Designing a small helical binder for a bacterial DUF4148 domain-containing protein

An arginine in a loop of this DUF4148 domain-containing protein stood out at the binding site, surrounded by aspartates from the starting binder, a 92-residue miniprotein. The structures and binding effects described here came from a structure prediction model and are presumably sensible estimates, but none was measured.

Target sequence: MKSTTYSLTRKTLILAGLIAATLGAVTAEAGPGRYRFNQDNAPGWTLMAPAERSEFQTKMRSAKTYGDCKATQAEHHMAMEARAKEKGVTLLAPRNNACDQMKARGFIK

Starting binder sequence: LKFAIEMLLDKLDDIQQLVLSGNISDKEFFISMKIIKSQIKALEKKVGEEHNDENDDIVSLLDKDIPLSVDEKIEIPMVFQDRLDKILKKLQ

Folding the sequences together gives this model.
């Protein structure tokens, strides 16, 4: 009565749905995408393991306003300062301010 | 071409979140990474940025059929995102 059609449809729709959902979410030919973090814009990038880098990126992307972004960035900077002191290294300043770029590019208000 | 690159960048982000949340099996991860690797290689060829995968030790792990740590499962998509960024910068 119910299970065979559901299973085939679910498998096919998952693949098509992922493609369609991402296509629908990217509405502009110069689409903003997602702000990407790297050594040039993230304090302590080289002090983080890959999983920590991904978690940091998610946390920064969750900011809705410039003020929230700066607060998250400041907390991260403090944590990286402490980690740098523990390791006996100097924390290098990023070349770019991520919160400024995210605001300028329209990711946050 | 830029649209396809942005979609792959977003897909790689989504896979990283699935890895971190434990919502992707090793089998699903390997299949997805091999597909995306092939798509990236095709894009690199189109823009003249062909890449020798033997120079990416972490990416070569996809061919060895061995269990990967969480950090390895995050680093591989990050390496792919760096390759895509290189293509994107060349197009701009």
């Amino acid at each position: 009565m119910k299970s065979t059609t559901y299973s085939l449809t679910r498998k096919t729709l998952i693949l098509a749905g992922l493609i369609a959902a991402t296509l629908g979410a990217v509405t502009a030919e110069a689409g903003p995408g997602r702000y990407r973090f790297n050594q040039d814009n993230a304090p302590g990038w080289t002090l983080m393991a890959p999983a920590e880098r991904s978690e940091f990126q998610t946390k920064m992307r969750s900011a809705k306003t410039y003020g929230d972004c700066k607060a998250t960035q400041a907390e991260h900077h403090m944590a990286m300062e402490a980690r740098a002191k523990e390791k006996g290294v100097t924390l290098l300043a990023p070349r770019n301010n991520a919160c400024d770029q995210m605001k300028a590019r329209g990711f946050i208000k | 071409l830029k649209f396809a690159i942005e979609m792959l960048l977003d897909k790689l982000d989504d896979i990283q979140q699935l890895v971190l949340s434990g919502n992707i099996s090793d089998k699903e991860f390997f299949i997805s990474m091999k597909i995306i690797k092939s798509q990236i290689k095709a894009l690199e060829k189109k823009v003249g940025e062909e890449h020798n995968d033997e120079n990416d030790d972490i990416v070569s792990l996809l061919d060895k059929d061995i269990p990967l740590s969480v950090d390895e499962k995050i680093e591989i998509p990050m390496v792919f995102q760096d390759r895509l960024d290189k293509i994107l910068k060349k197009l701009q």

That arginine was the target's Arg34, and it formed salt bridges with Asp10, Asp13 and Asp14 on binder helix 1. Further along that helix, Gln16, Gln17 and Leu20 met a target helix around Ala51, Ser54 and Thr58. Binder helix 4 ran from the target's Pro50 past Arg53 to Arg36. A script chose the substitutions, and each step was compared with the parent, the best design up to that point.

The first step, E6R in helix 1, was predicted to improve binding. Glu6 had made no lasting contact with the target, whereas Arg6 brushed the target's loop at Pro32 and the binder settled in a different position. The longer side chain may have helped it reach the loop, though so light a touch explains little. This design became the parent.

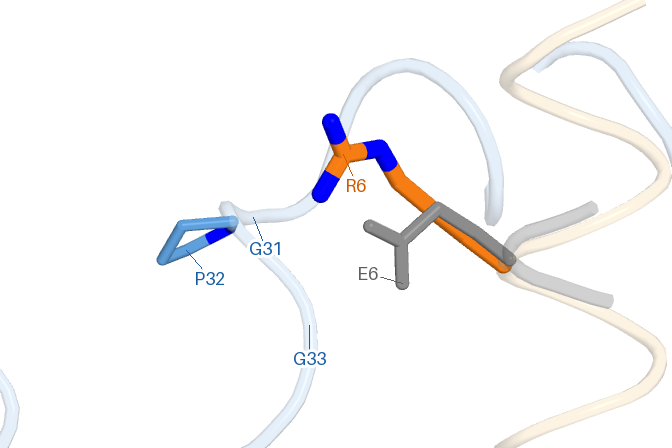
E6R near Gly31, Pro32 and Gly33 of the target, with the old side chain in gray, the new one in orange and target residues in blue. In every panel, a dashed line is a polar contact in that particular model; only those that persist from model to model count as bonds in the text.

E75Y, in helix 4, was predicted to impair binding and was dropped. Tyrosine lay against the target's Pro50 as glutamate had, while the binder moved and its Asp13 gained a hydrogen bond to target Gln57. These contacts did not account for the decline, but removing a negative charge from an arginine-rich site may have contributed.

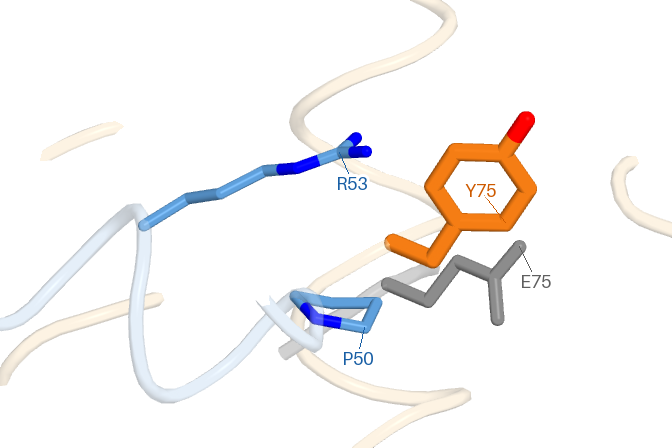
E75Y with the target's Pro50 and Arg53.

With L20Q in helix 1, binding was predicted to diminish sharply. Leucine had covered the target's Ala51, Ser54 and Glu55; glutamine offered only a hydrogen bond to the Ala51 backbone. As the binder moved, it also lost the salt bridge from Asp10 to target Arg34, the Asp71 contact with target Pro50 and the Gln81 hydrogen bond to target Arg36. A polar tip was apparently a poor replacement for nonpolar coverage, and Leu20 stayed.

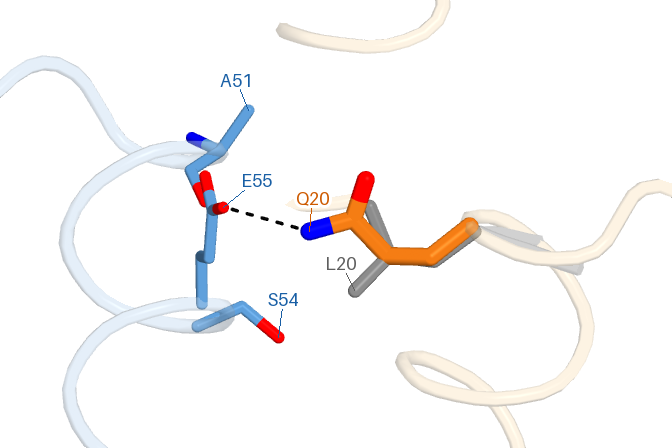
L20Q with target Ala51, Ser54 and Glu55, the old binder laid onto the new pose.

Q81M, in helix 4, was predicted to impair binding severely and was set aside. Gln81 had rested against the target's Arg36 and hydrogen-bonded to it, and the variant could not be placed reliably on the target. Methionine lacks the amide that made this bond, which may have mattered in this parent.

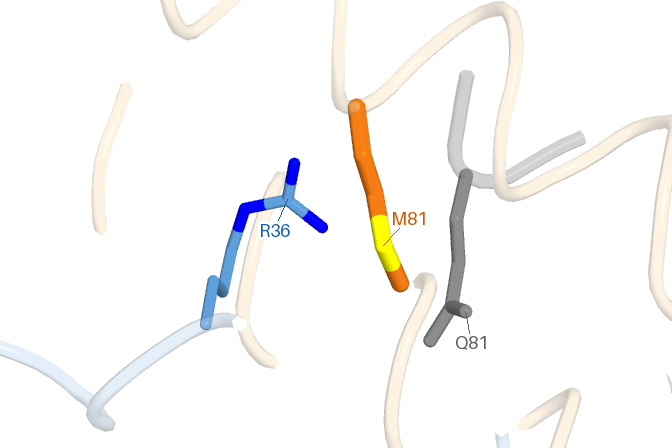
Q81M beside the target's Arg36.

S32N in helix 2 was predicted to leave binding essentially unchanged. Ser32 had no regular partner on the target, and asparagine only grazed target Leu15. The binder's Arg6 also gained a hydrogen bond to the backbone of target Gly31, but these additions brought no clear advantage, so the parent was retained.

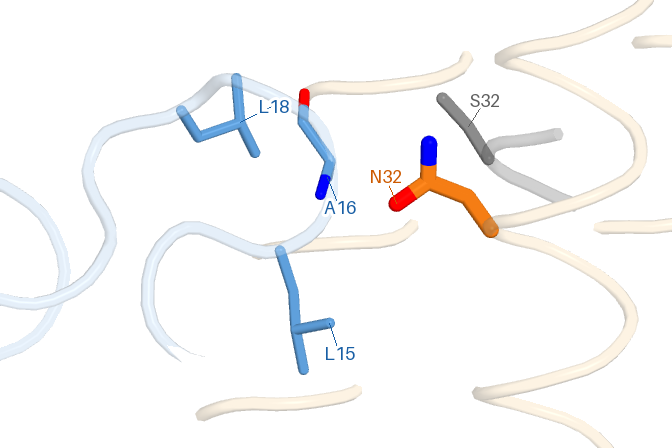
S32N near Leu15, Ala16 and Leu18 of the target.

A large loss of binding was predicted for D13Y. In the parent, this helix 1 aspartate had formed salt bridges with the target's Arg34, Arg36 and Arg61. Tyrosine put a bulky, neutral ring in place of a compact charge, probably leaving that cluster of arginines poorly compensated. The modelled complex became uncertain, and Asp13 was kept.

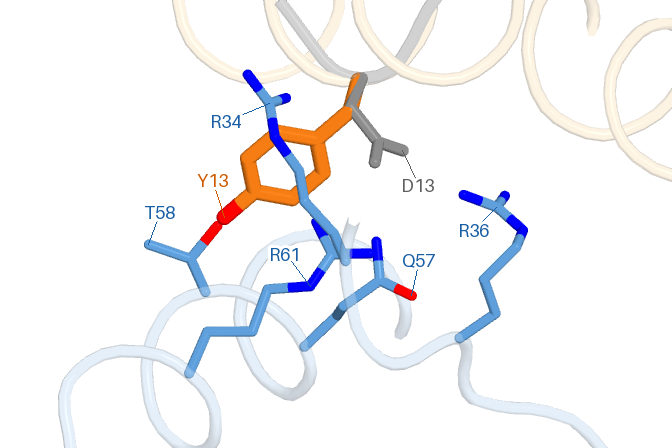
D13Y with target Arg34, Arg36, Gln57, Thr58 and Arg61, the variant laid onto the earlier design's pose.

M78E+Q81M, both in helix 4, was predicted to boost binding and became the new parent. Met78 had lain across the target's Pro50, Arg53 and Ser54, whereas Glu78 formed a salt bridge with Arg53. Met81 kept only a faint contact with target Arg36. In the adjusted pose, binder Asp13 gained a hydrogen bond to target Gln57, and binder Gln16 lost its bond to target Ser54. The new charge pair was a plausible benefit, but the result belonged to both substitutions together, especially as Q81M alone had fared so badly.

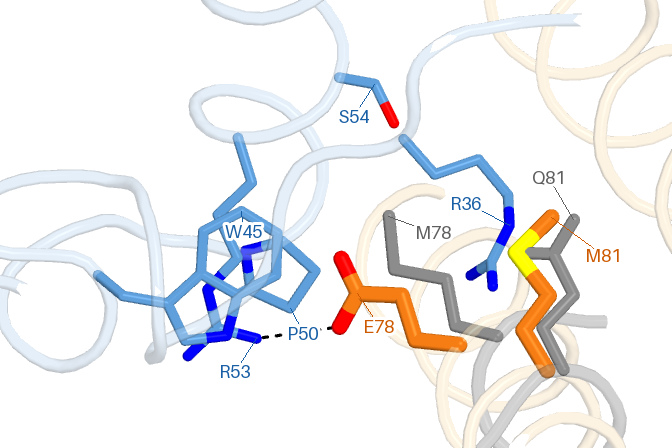
M78E+Q81M with the target's Arg36, Trp45, Pro50, Arg53 and Ser54.

K11R+I74Q was predicted to diminish binding greatly, and neither substitution was kept. Lys11 in helix 1 had made no persistent target contact, while Ile74 in helix 4 had nestled against the target's Pro50 and Ala51. The variant had no dependable placement. Putting a polar amide on that nonpolar patch seemed the likelier cause, although the two effects could not be separated.

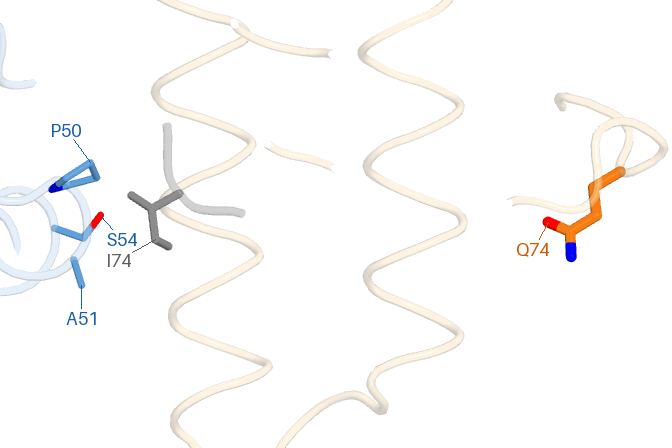
I74Q with target Pro50, Ala51 and Ser54, the variant laid onto the earlier design's pose.

D14E in helix 1, though chemically conservative, was predicted to impair binding heavily. Asp14 had formed a salt bridge with the target's Arg34, and with glutamate the model could not settle on a binding arrangement. Since the charge was the same, the extra methylene may have put the carboxylate in an unsuitable place. The aspartate remained.

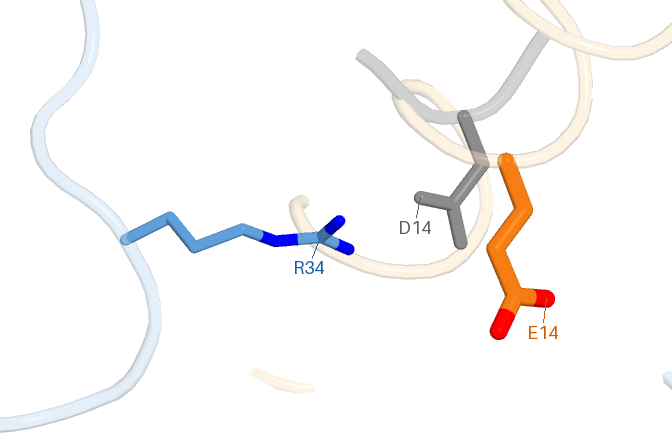
D14E beside the target's Arg34.

E75K was predicted to diminish binding and was not adopted. Lysine preserved the contact with the target's Pro50, but the binder moved and the new positive charge sat close to target Arg53. Repulsion was a reasonable explanation, and, like tyrosine, lysine took away a negative charge at this position.

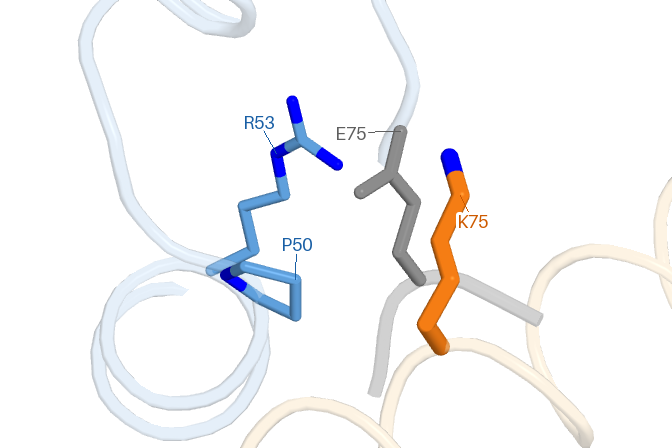
E75K with Pro50 and Arg53 of the target.

For D85L in helix 4, the prediction was much impaired binding. In this parent Asp85 had a salt bridge with the target's Arg36, which leucine could not make, and the variant's position on the target was unresolved. With Met81 making so little contact, Asp85 may have been an important anchor for this end of the helix, and it was retained.

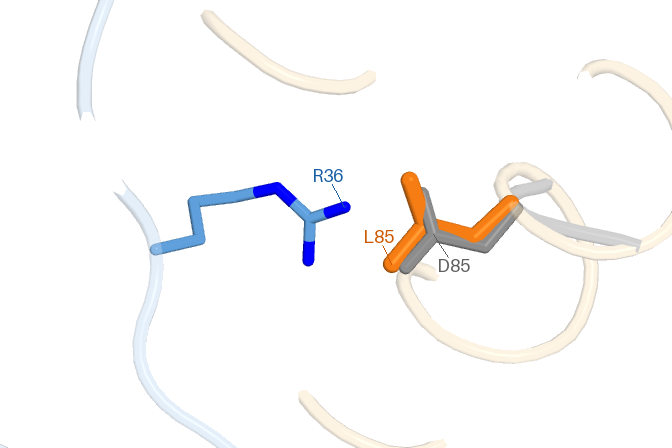
D85L with target Arg36, the variant laid onto the earlier design's pose.

D10Y was predicted to diminish binding drastically. Asp10 in helix 1 had lain against the target's Arg34, engaging it through both a salt bridge and a backbone hydrogen bond. No trustworthy complex emerged with tyrosine, which removed the charge and may have crowded the loop. The parent stood.

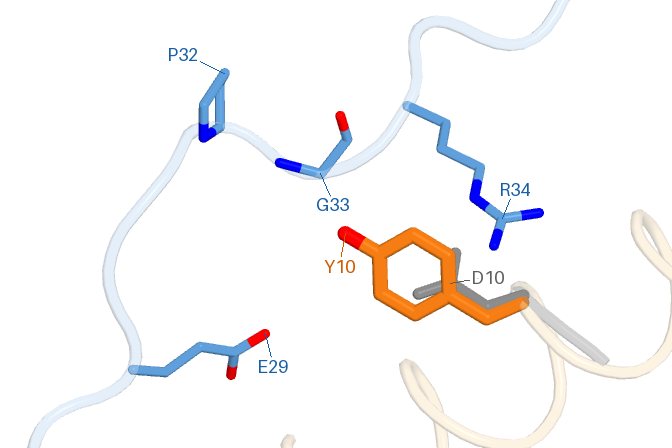
D10Y with target Glu29, Pro32, Gly33 and Arg34, the variant laid onto the earlier design's pose.

E78F was predicted to impair binding, so Glu78 stayed. Phenylalanine traded the salt bridge with the target's Arg53 for packing against Arg53 and Trp45. The binder was displaced, losing the Asp13 hydrogen bond to target Gln57 and the Leu20 contact with target Ser54. In this background, charge pairing appeared more useful than added aromatic surface.

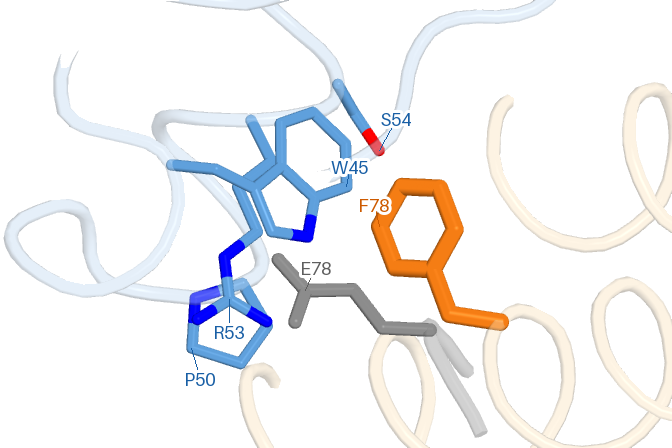
E78F with the target's Trp45, Pro50, Arg53 and Ser54.

Binding was predicted to diminish steeply with E75D, which was discarded. Aspartate still touched the target's Pro50, but the binder shifted, Ile74 left target Ala51 and Glu78 lost its salt bridge with target Arg53. Keeping the charge was thus not enough. Taken with the tyrosine and lysine results, this suggested that position 75 needed glutamate's reach as well as its charge.

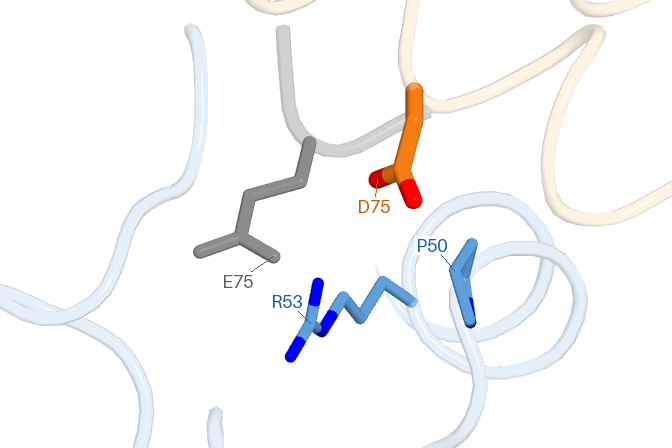
E75D near the target's Pro50 and Arg53.

F3K+L20Y, both in helix 1, was predicted to impair binding greatly and was not carried forward. Phe3 had contacted the target's Thr22, and Leu20 its Ala51 and Ser54. The variant's docking was too uncertain to interpret. Lysine removed a hydrophobic contact and tyrosine may have been too large for leucine's place, but either could have been responsible.

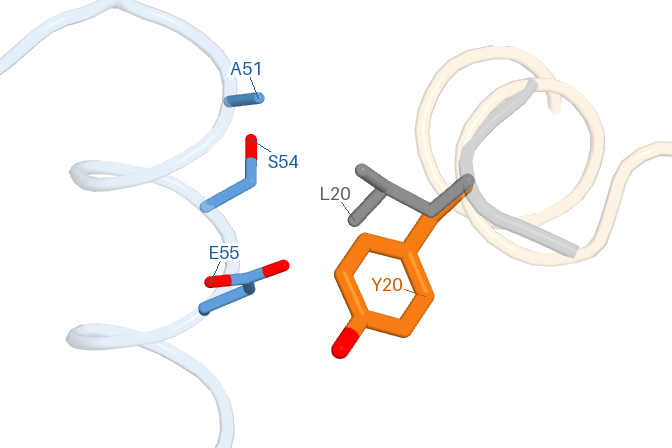
L20Y with target Ala51, Ser54 and Glu55, the variant laid onto the earlier design's pose.

The reversion M81Q was predicted to diminish binding strongly, and Met81 was kept. Methionine had only skimmed the target's Arg36, yet restoring glutamine left the model without a reliable complex. That faint contact did not explain the result. Glutamine had been preferred alongside Met78 and methionine alongside Glu78, so these neighbours on helix 4 appeared to depend on each other, and Glu78 alone could not be credited with the earlier gain.

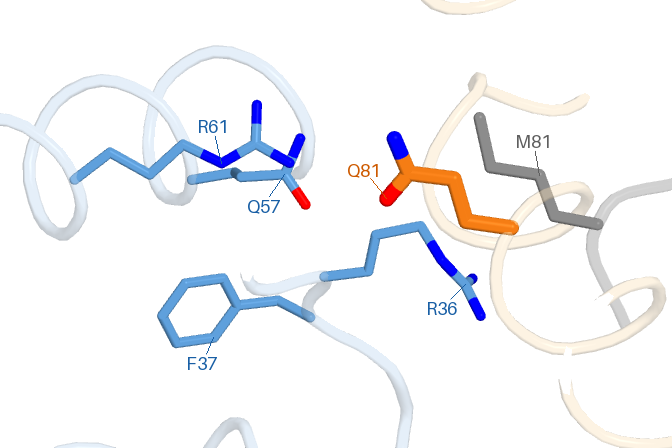
M81Q with target Arg36, Phe37, Gln57 and Arg61, the variant laid onto the earlier design's pose.

A4D in helix 1 was predicted to boost binding, and this design took over as the parent. The binder's position changed, but neither alanine nor aspartate made a sustained target contact, so the contacts gave no explanation. An acidic residue near the start of a helix can stabilize it, which was one possible indirect benefit.

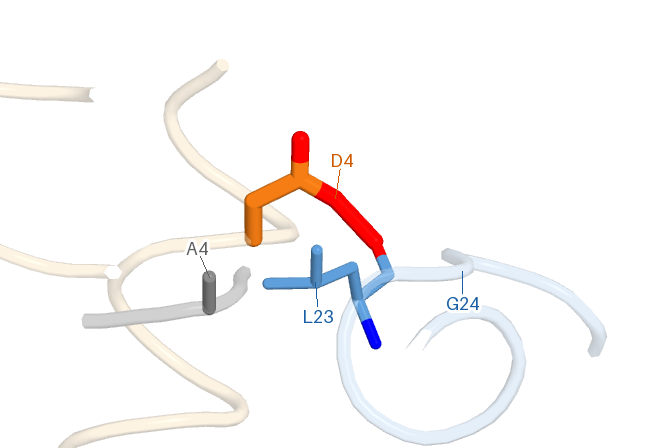
A4D with the target's Leu23 and Gly24.

On this parent, L20Q was predicted to impair binding, and leucine was retained. Glutamine again exchanged packing against the target's Ala51, Ser54 and Glu55 for a hydrogen bond to the Ala51 backbone. The repositioned binder lost the Gln17 hydrogen bond to target Thr58 and the Ile74 contact with target Ala51. The penalty was smaller than before, but it again suggested that leucine helped seat both helices.

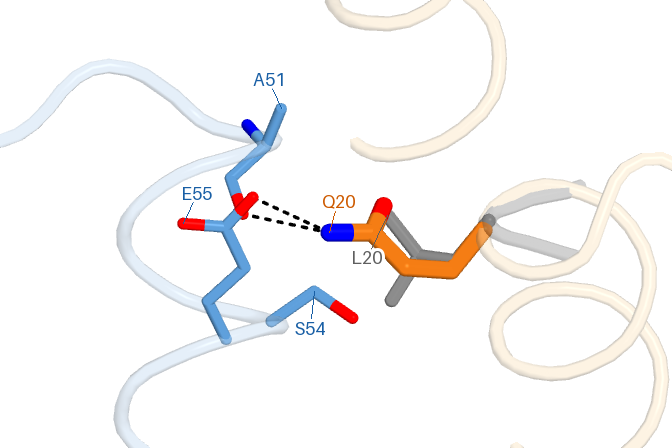
L20Q beside Ala51, Ser54 and Glu55 of the target.

The best design overall carried A4D+E6R+M78E+Q81M. It was predicted to improve binding greatly over the start, and its interface was modelled with confidence. In it, binder Arg6 hydrogen-bonded to the backbone of target Gly31, and binder Phe3 lay against target Glu29.

Final binder sequence: LKFDIRMLLDKLDDIQQLVLSGNISDKEFFISMKIIKSQIKALEKKVGEEHNDENDDIVSLLDKDIPLSVDEKIEIPEVFMDRLDKILKKLQ

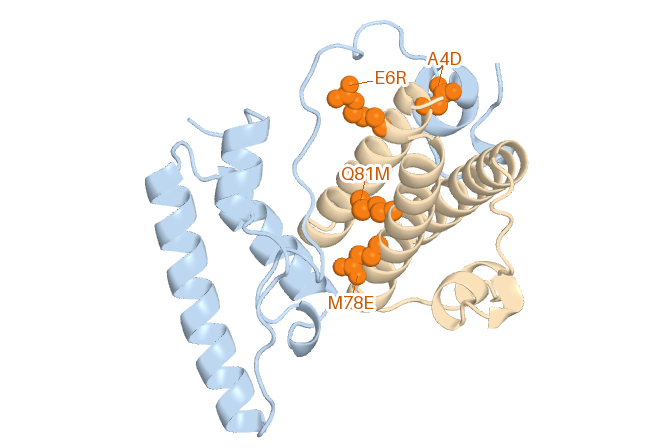
The whole final complex, with the target in pale blue, the binder in pale orange and side chains that differ from the start as orange spheres.

Above all, the predictions favored well-placed acidic side chains opposite the target's arginines. Binder Asp10, Asp13 and Asp14 surrounded target Arg34, with Asp13 also reaching Arg61, while binder Asp85 paired with target Arg36 and binder Glu78 with target Arg53. Around the target's Pro50, Ala51 and Ser54, they favored aliphatic residues at binder positions 20 and, less certainly, 74, with glutamate at 75. Glu78 and Met81 were favored as a pair, and Arg6 and Asp4 helped for less evident reasons. The predictions argued against replacing the interface acids with aromatic or aliphatic residues, putting glutamine at position 20 or lysine at 75, and treating aspartate and glutamate as interchangeable at 14 or 75.